Mutating an antibody Fv against an Lrp/AsnC family regulator

Our starting design is an antibody Fv, with heavy chain (HC) and light chain (LC) variable domains, set against an Lrp/AsnC family transcriptional regulator from Paracoccaceae, or possibly one domain of it. Every structure and binding effect here is computed, and none is an experimental finding. Numbering runs sequentially along each chain.

Target: MRCVFVQFRCQPGKTYEVANQIYDREVVSELYSTSGEYDLIAKVYIPEDEDVGHWLAEKLFDIPGINRTLTTMTFRAF

Starting design: VH: EVQLVESGGDLVKPGGSLKLSCAASRFTFSRASMSWVRQTPDKRLEWVATIYPFGGLTYYPDSVKGRFTISRDNAKNTLYLQMSSLRSEDTAMYYCARTAQSALMYWGQGTSVTVSS VL: DVVMTQTPLSLPVSLGDQASISCRSSQSVLDSNGKNYLHWYLQKPGQSPKVLMYKASNRASGVSDRFSGSGSGTDFTLKISRVEAEDLGVYFCSQSSQYPITFGAGTKLELK

Predicted starting complex, target first:
Amino acid sequence: MRCVFVQFRCQPGKTYEVANQIYDREVVSELYSTSGEYDLIAKVYIPEDEDVGHWLAEKLFDIPGINRTLTTMTFRAF
Amino acid sequence: EVQLVESGGDLVKPGGSLKLSCAASRFTFSRASMSWVRQTPDKRLEWVATIYPFGGLTYYPDSVKGRFTISRDNAKNTLYLQMSSLRSEDTAMYYCARTAQSALMYWGQGTSVTVSS
Amino acid sequence: DVVMTQTPLSLPVSLGDQASISCRSSQSVLDSNGKNYLHWYLQKPGQSPKVLMYKASNRASGVSDRFSGSGSGTDFTLKISRVEAEDLGVYFCSQSSQYPITFGAGTKLELK
């Protein structure tokens, strides 16, 4: 499993609806509301044999109410 | 396996009230969208209510809106359906369900409600 | 409200037959992202309903690959390649594209 962090910028007033849908997809291990440019951050484990961009687009990025995302790949856990 | 166990079904008179419970286990209840669905004596399925984990979001069909209230207690892993102003057409088997992928992915065994004079 | 119409209402079969059940919605259940919010449930005799297929063509966990779902928009089909005794019961389609969530009347799969 590959660990990836995804930040979500939501349409105004839509953060709870997006959070509910993110959990509905059953693909995230942790989800937090955040301050700053983004509204949510998710910790996601992706199968090693999957293309990260395609997997996220299919599993998460079609949720209504998302304005933009930022995906952060990880390399080493400390 | 997800486990959902409904309770509180009873025989009640028209105009009465009843509170159903659904004990949930073997999943993270506080993250789950939960629904009530009923099966009437003619075997048709009717969605009754949905509650989302965040934002206080609840939804009802017109047939029960204003009479039924879905609620949850995340500390007790329990879903509730408070029913009031009960009518004979509310007679059904009431199922607790966990929603995932927008589907009613896991169902309990049901609790029977009969509204009769 | 989106009306869900299932055909046939009763489907008599012999074990080993291929079976096909139709579900039609009065409005499209396809979302703007190309996903169909159409689901199939099976209720075996004396049991609660269980999810069979979600979002038209995805099999739920533990469901045999003898089941397949197809269709888009308003017309959907569930197929069973070889009917087994454990497949007998009532099949319901349901849409979740808009509230209220609605169900078809069911198709009873039963032995001839």

HC CDR-H1 and CDR-H2 lie against the target's helical stretch from Tyr16 to Tyr23, while CDR-H3 meets target Asp24, Arg25 and Glu26. LC CDR-L1 reaches target Glu58 and the loop bearing Asp62. Each variant is made from the best design so far, the parent, and compared with it.

1. True or false: HC Y52D weakens binding. True, it is predicted to bind far more weakly. In the parent, this CDR-H2 tyrosine packs against target Asn20, whereas the variant cannot be placed reliably on the target. A short, charged aspartate is probably a poor substitute for a broad ring against a neutral amide. We keep tyrosine.

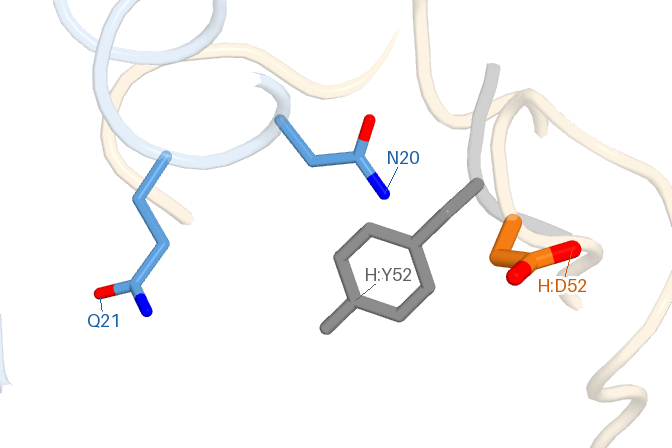
HC Y52D beside target Asn20 and Gln21, with the old side chain gray, the new one orange and target residues blue. Each close-up shows one of several predicted models, with close polar atoms joined by dashes; a bond that most other predictions lack is treated as absent in the text.

2. So if I introduce LC K35E, does binding go down? Yes, the prediction drops. This CDR-L1 lysine sits near the like charge of target Arg25, but it also forms a salt bridge with target Asp62 and a hydrogen bond to the backbone of target Glu58. The variant has no dependable pose, plausibly because it faces two acids with a third. Lysine stays.

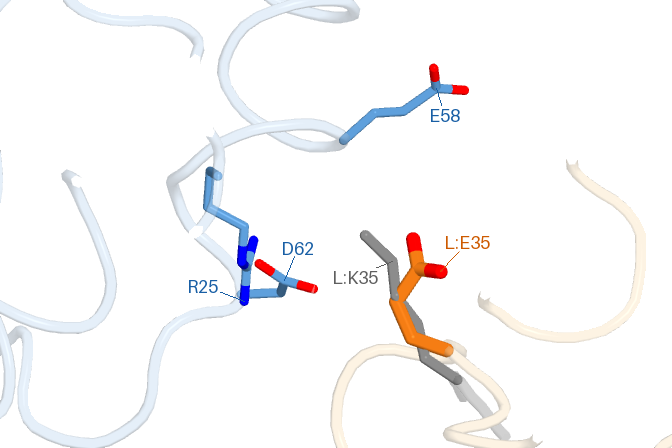
LC K35E with target Arg25, Glu58 and Asp62.

3. If we introduced LC N33Y, should we expect an improvement? Yes, improvement is expected. The CDR-L1 asparagine packs against target Asp62 and hydrogen-bonds to its backbone. Tyrosine gives up the bond but keeps the packing, and LC Lys35 is no longer close to target Arg25. A wider contact surface and less repulsion may outweigh the lost bond. This becomes the parent.

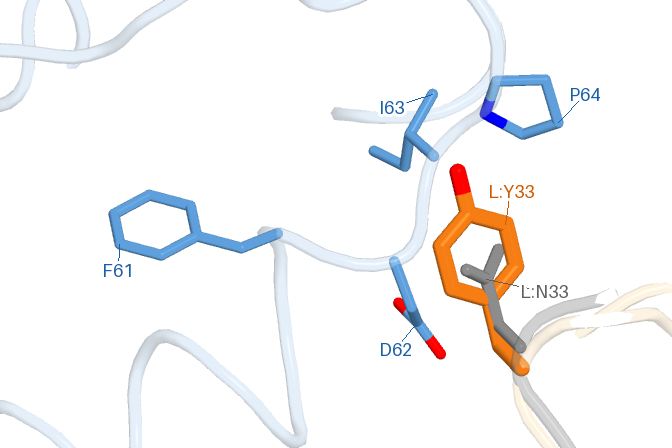
LC N33Y with target Phe61, Asp62, Ile63 and Pro64.

4. True or false: HC Y52L with HC S102R makes a weaker binder. True, and the predicted loss is large. Leucine still touches target Asn20, and arginine keeps serine's backbone hydrogen bond from CDR-H3 to target Asp24. Target Arg25 now neighbors LC Lys35 instead of LC Lys55. These contacts hardly explain the loss, and we cannot divide it between the mutations. Neither is kept.

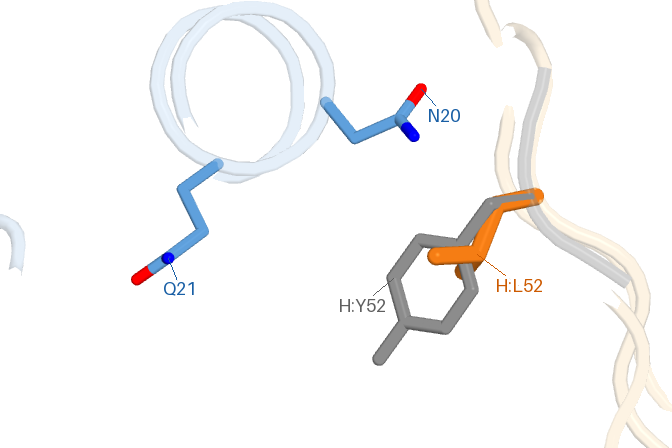
HC Y52L with target Asn20 and Gln21.

5. If I introduce HC G55E, does binding go down? Yes, it is computed to fall. The CDR-H2 glycine only grazes target Tyr16, while glutamate packs against it and adds a hydrogen bond. More contact is evidently not enough. Glycine allows backbone angles that other residues find costly, and this loop may need them. We keep glycine.

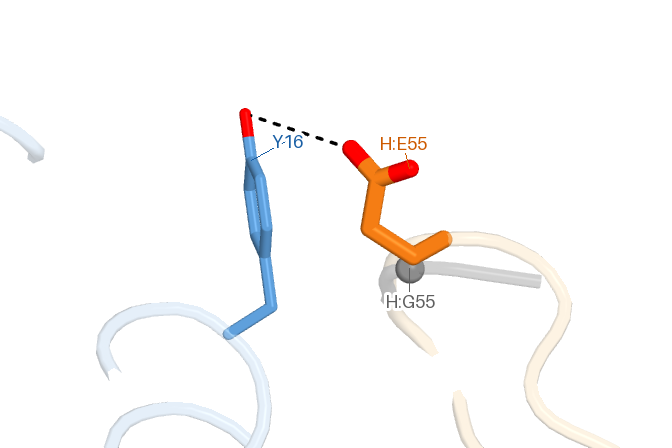
HC G55E with target Tyr16.

6. Should we expect HC P53T together with HC A100H to improve the binder? No, expect a steep decline. In the parent, the CDR-H2 proline rests on target Asn20 and the CDR-H3 alanine on target Glu26. The variant finds no convincing pose. Threonine may loosen a loop that proline stiffens, or histidine may crowd a small space, but the pair cannot tell us which. Both are dropped.

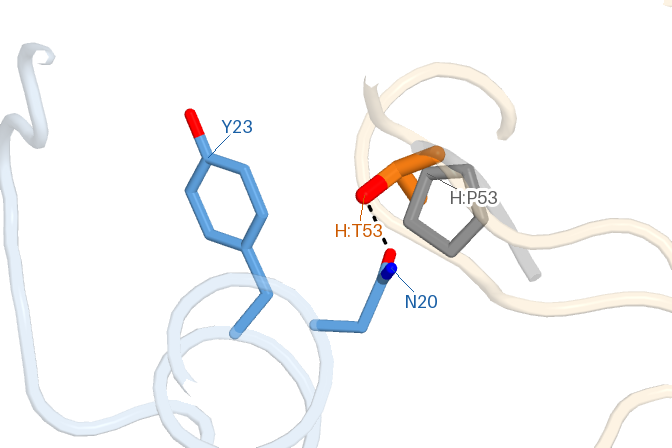
HC P53T with target Asn20 and Tyr23.

7. True or false: HC Y52F with HC Q101N weakens binding. False, the model makes it a stronger binder. Phenylalanine packs against target Asn20 as tyrosine does, so that contact needs no hydroxyl. In CDR-H3, asparagine keeps glutamine's backbone hydrogen bonds to target Asp24 but loses its packing and hydrogen bond with target Arg25. The contacts do not reveal the source of the gain, so the credit stays with the pair. Both go forward.

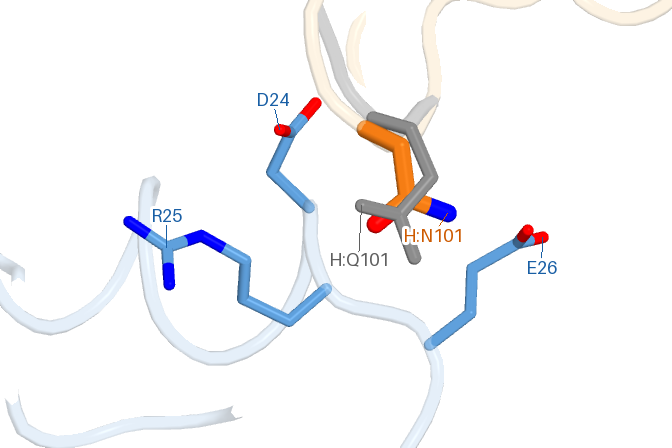
HC Q101N with target Asp24, Arg25 and Glu26.

8. So if I introduce LC Y33K, does binding go down? Yes, predicted binding drops. In this parent the tyrosine spreads across target Asp62, Ile63 and Pro64. Lysine touches only Asp62, with no salt bridge, and elsewhere HC Arg31 loses a hydrogen bond to target Tyr23. This partly nonpolar loop seems to suit a ring better than a flexible, charged chain. Tyrosine stays.

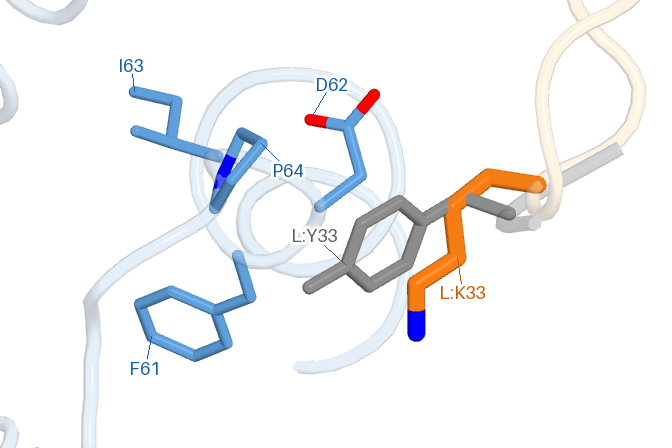
LC Y33K with target Phe61, Asp62, Ile63 and Pro64.

9. If we introduced HC F52Q and HC R98V, should we expect an improvement? No, a large decline is predicted. Glutamine still meets target Asn20, but valine in CDR-H3 loses arginine's salt bridge to target Glu26 and makes no lasting contact. HC Asn101 gains a hydrogen bond to that glutamate, while LC Tyr33 leaves target Pro64 and LC Lys35 nears target Arg25. The missing ring and the missing charge could each contribute. The parent stands.

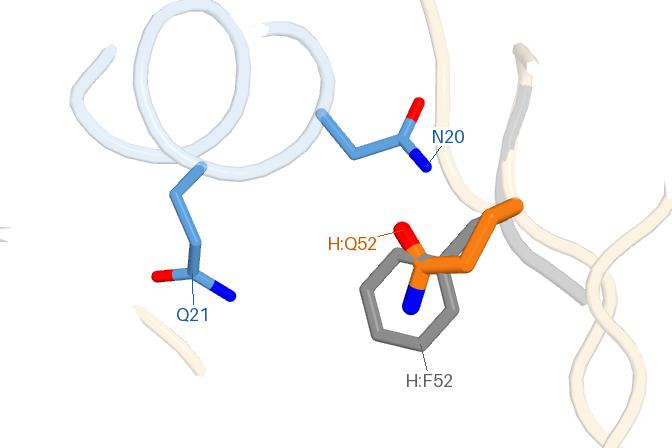
HC F52Q with target Asn20 and Gln21.

10. True or false: HC G55E with HC N101S makes a weaker binder. True, far weaker in the model. The parent's glycine skims target Tyr16 and its asparagine holds target Asp24 through the backbone, but the variant has no trustworthy pose. G55E is unfavorable alone in an earlier parent, so serine may add to the damage without being its sole cause. We keep neither.

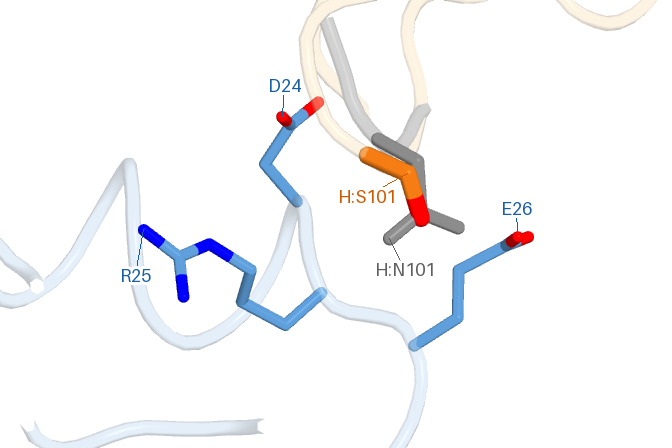
HC N101S with target Asp24, Arg25 and Glu26.

11. If I introduce HC R31I and HC R98K, does binding go down? No, it is predicted to go up. In CDR-H1, isoleucine gives up arginine's hydrogen bond to target Tyr23 but still packs on it, as suits a nonpolar side chain beside a ring. Lysine preserves the salt bridge to target Glu26. Meanwhile HC Leu57 gains contact with target Glu17, and HC Phe54 loses it with target Ala19. Neither mutation is isolated, and together they give us the new parent.

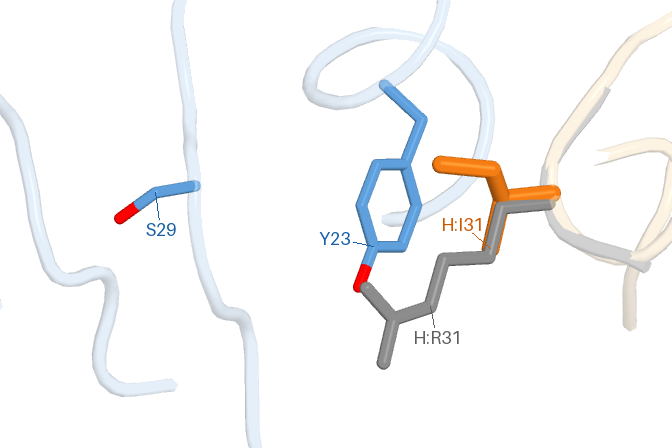
HC R31I with target Tyr23 and Ser29.

12. Should we expect HC F54S with LC Y33R to improve the binder? No, expect a sharp fall. The CDR-H2 phenylalanine packs against target Tyr16, Asn20 and Tyr23, with a backbone hydrogen bond to Asn20, and the LC tyrosine covers target Asp62 to Pro64. The variant cannot be positioned with confidence. Removing a ring from each of two patches probably costs too much packing, though their shares are unknown. Both rings stay.

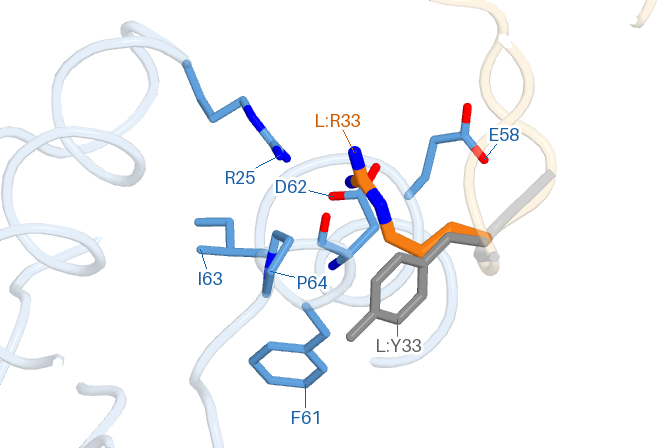
LC Y33R, with the variant laid onto the parent's pose, near target Glu58, Asp62, Ile63 and Pro64.

13. True or false: HC A100Y with HC N101S weakens binding. True, the computed loss is large. The parent's alanine against target Glu26 and asparagine against target Asp24 give way to an uncertain pose. Tyrosine may be too bulky where CDR-H3 runs so close to the target, but serine also appears in another poor variant, so either could be responsible. Neither goes forward.

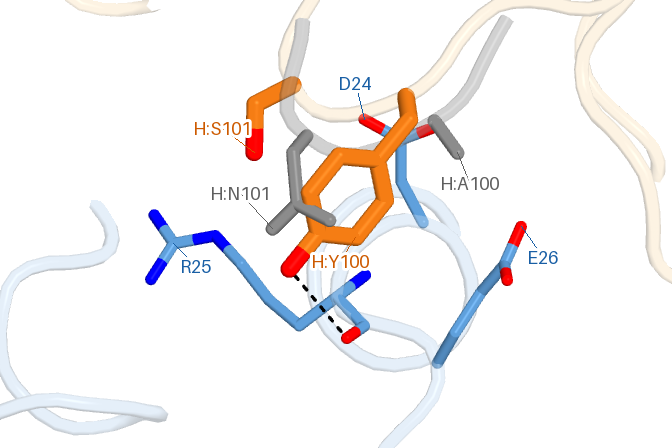
HC A100Y and HC N101S with target Asp24, Arg25 and Glu26.

14. So if I introduce LC K55G, does binding go down? Yes, the prediction falls. The CDR-L2 lysine lies near the like charge of target Arg25, and glycine makes no steady contact. However, LC Lys35 now approaches Arg25 and loses the salt bridge it makes with target Glu58 in this parent. The repulsion seems merely to move, at the price of a useful charge pair. Lysine remains.

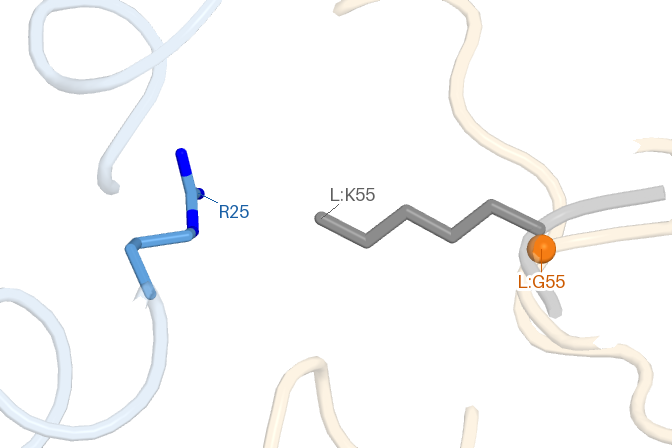
LC K55G with target Arg25.

15. If we introduced HC F52D, should we expect an improvement? No, a large decline is expected. The ring against target Asn20 is gone, and no reliable pose remains. Aspartate thus fares badly in two different parents, which supports the inference that this position prefers an uncharged aromatic face. We keep phenylalanine.

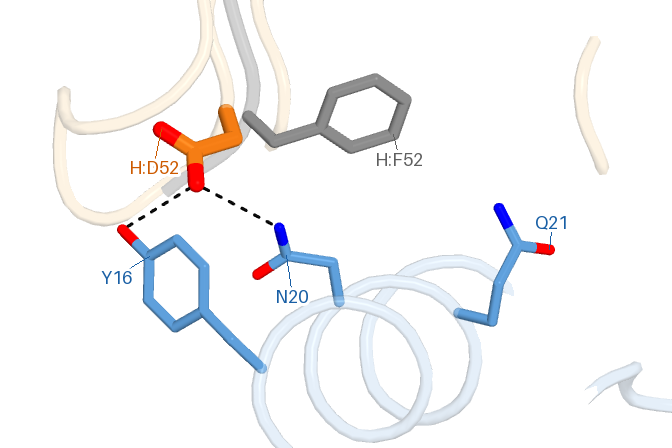
HC F52D with target Tyr16, Asn20 and Gln21.

16. True or false: HC G55S makes a weaker binder. True, it is predicted to be far weaker. Serine packs against target Tyr16, which glycine only brushes, and HC Phe54 regains target Ala19. Those contacts do not explain the loss. Since both a small neutral side chain and a longer charged one do harm, a backbone preference for glycine is a reasonable guess. Glycine stays.

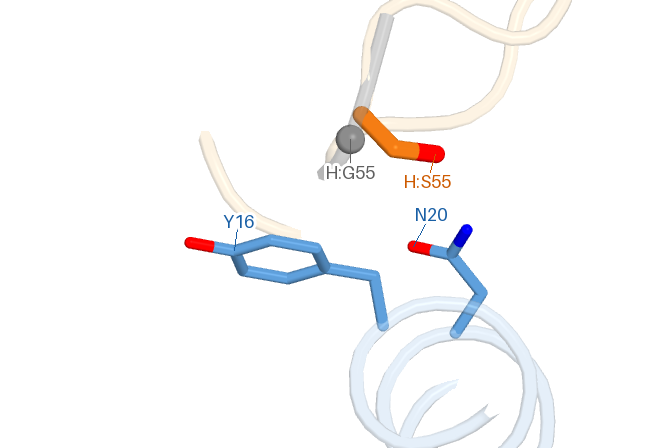
HC G55S with target Tyr16 and Asn20.

The best design overall is variant 11, carrying HC R31I, Y52F, R98K and Q101N with LC N33Y. It is predicted to bind far better than the starting design, with a confidently modelled interface.

Final design: VH: EVQLVESGGDLVKPGGSLKLSCAASRFTFSIASMSWVRQTPDKRLEWVATIFPFGGLTYYPDSVKGRFTISRDNAKNTLYLQMSSLRSEDTAMYYCAKTANSALMYWGQGTSVTVSS VL: DVVMTQTPLSLPVSLGDQASISCRSSQSVLDSYGKNYLHWYLQKPGQSPKVLMYKASNRASGVSDRFSGSGSGTDFTLKISRVEAEDLGVYFCSQSSQYPITFGAGTKLELK

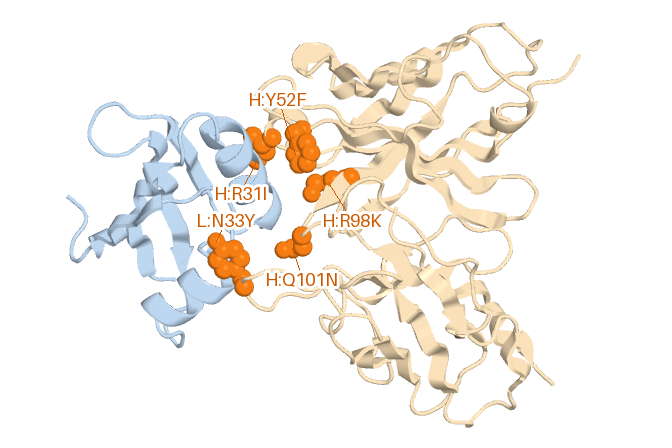
The final complex, with the target pale blue, the binder pale orange and side chains that differ from the start as orange spheres.

What, then, does this target want? Along its Tyr16 to Tyr23 helix, the predictions favor largely nonpolar packing: aromatic rings at HC 52 and 54, supported by HC Ile31, Pro53 and Leu57, with glycine at HC 55. At target Asp24 they favor backbone hydrogen bonds from HC Asn101 and Ser102, and at target Glu26 a positive charge at HC 98 with a small residue at HC 100. On the LC, they favor tyrosine at 33 across target Asp62 to Pro64, lysine at 35 for target Glu58 and Asp62, and keeping Lys55 despite nearby target Arg25.

The predictions argue most directly against aspartate at HC 52, glutamate or serine at HC 55, lysine at LC 33, glutamate at LC 35 and glycine at LC 55. More tentatively, because the evidence comes from paired mutations, they discourage losing the HC 54 ring or the HC 98 charge, enlarging HC 100, or putting serine at HC 101.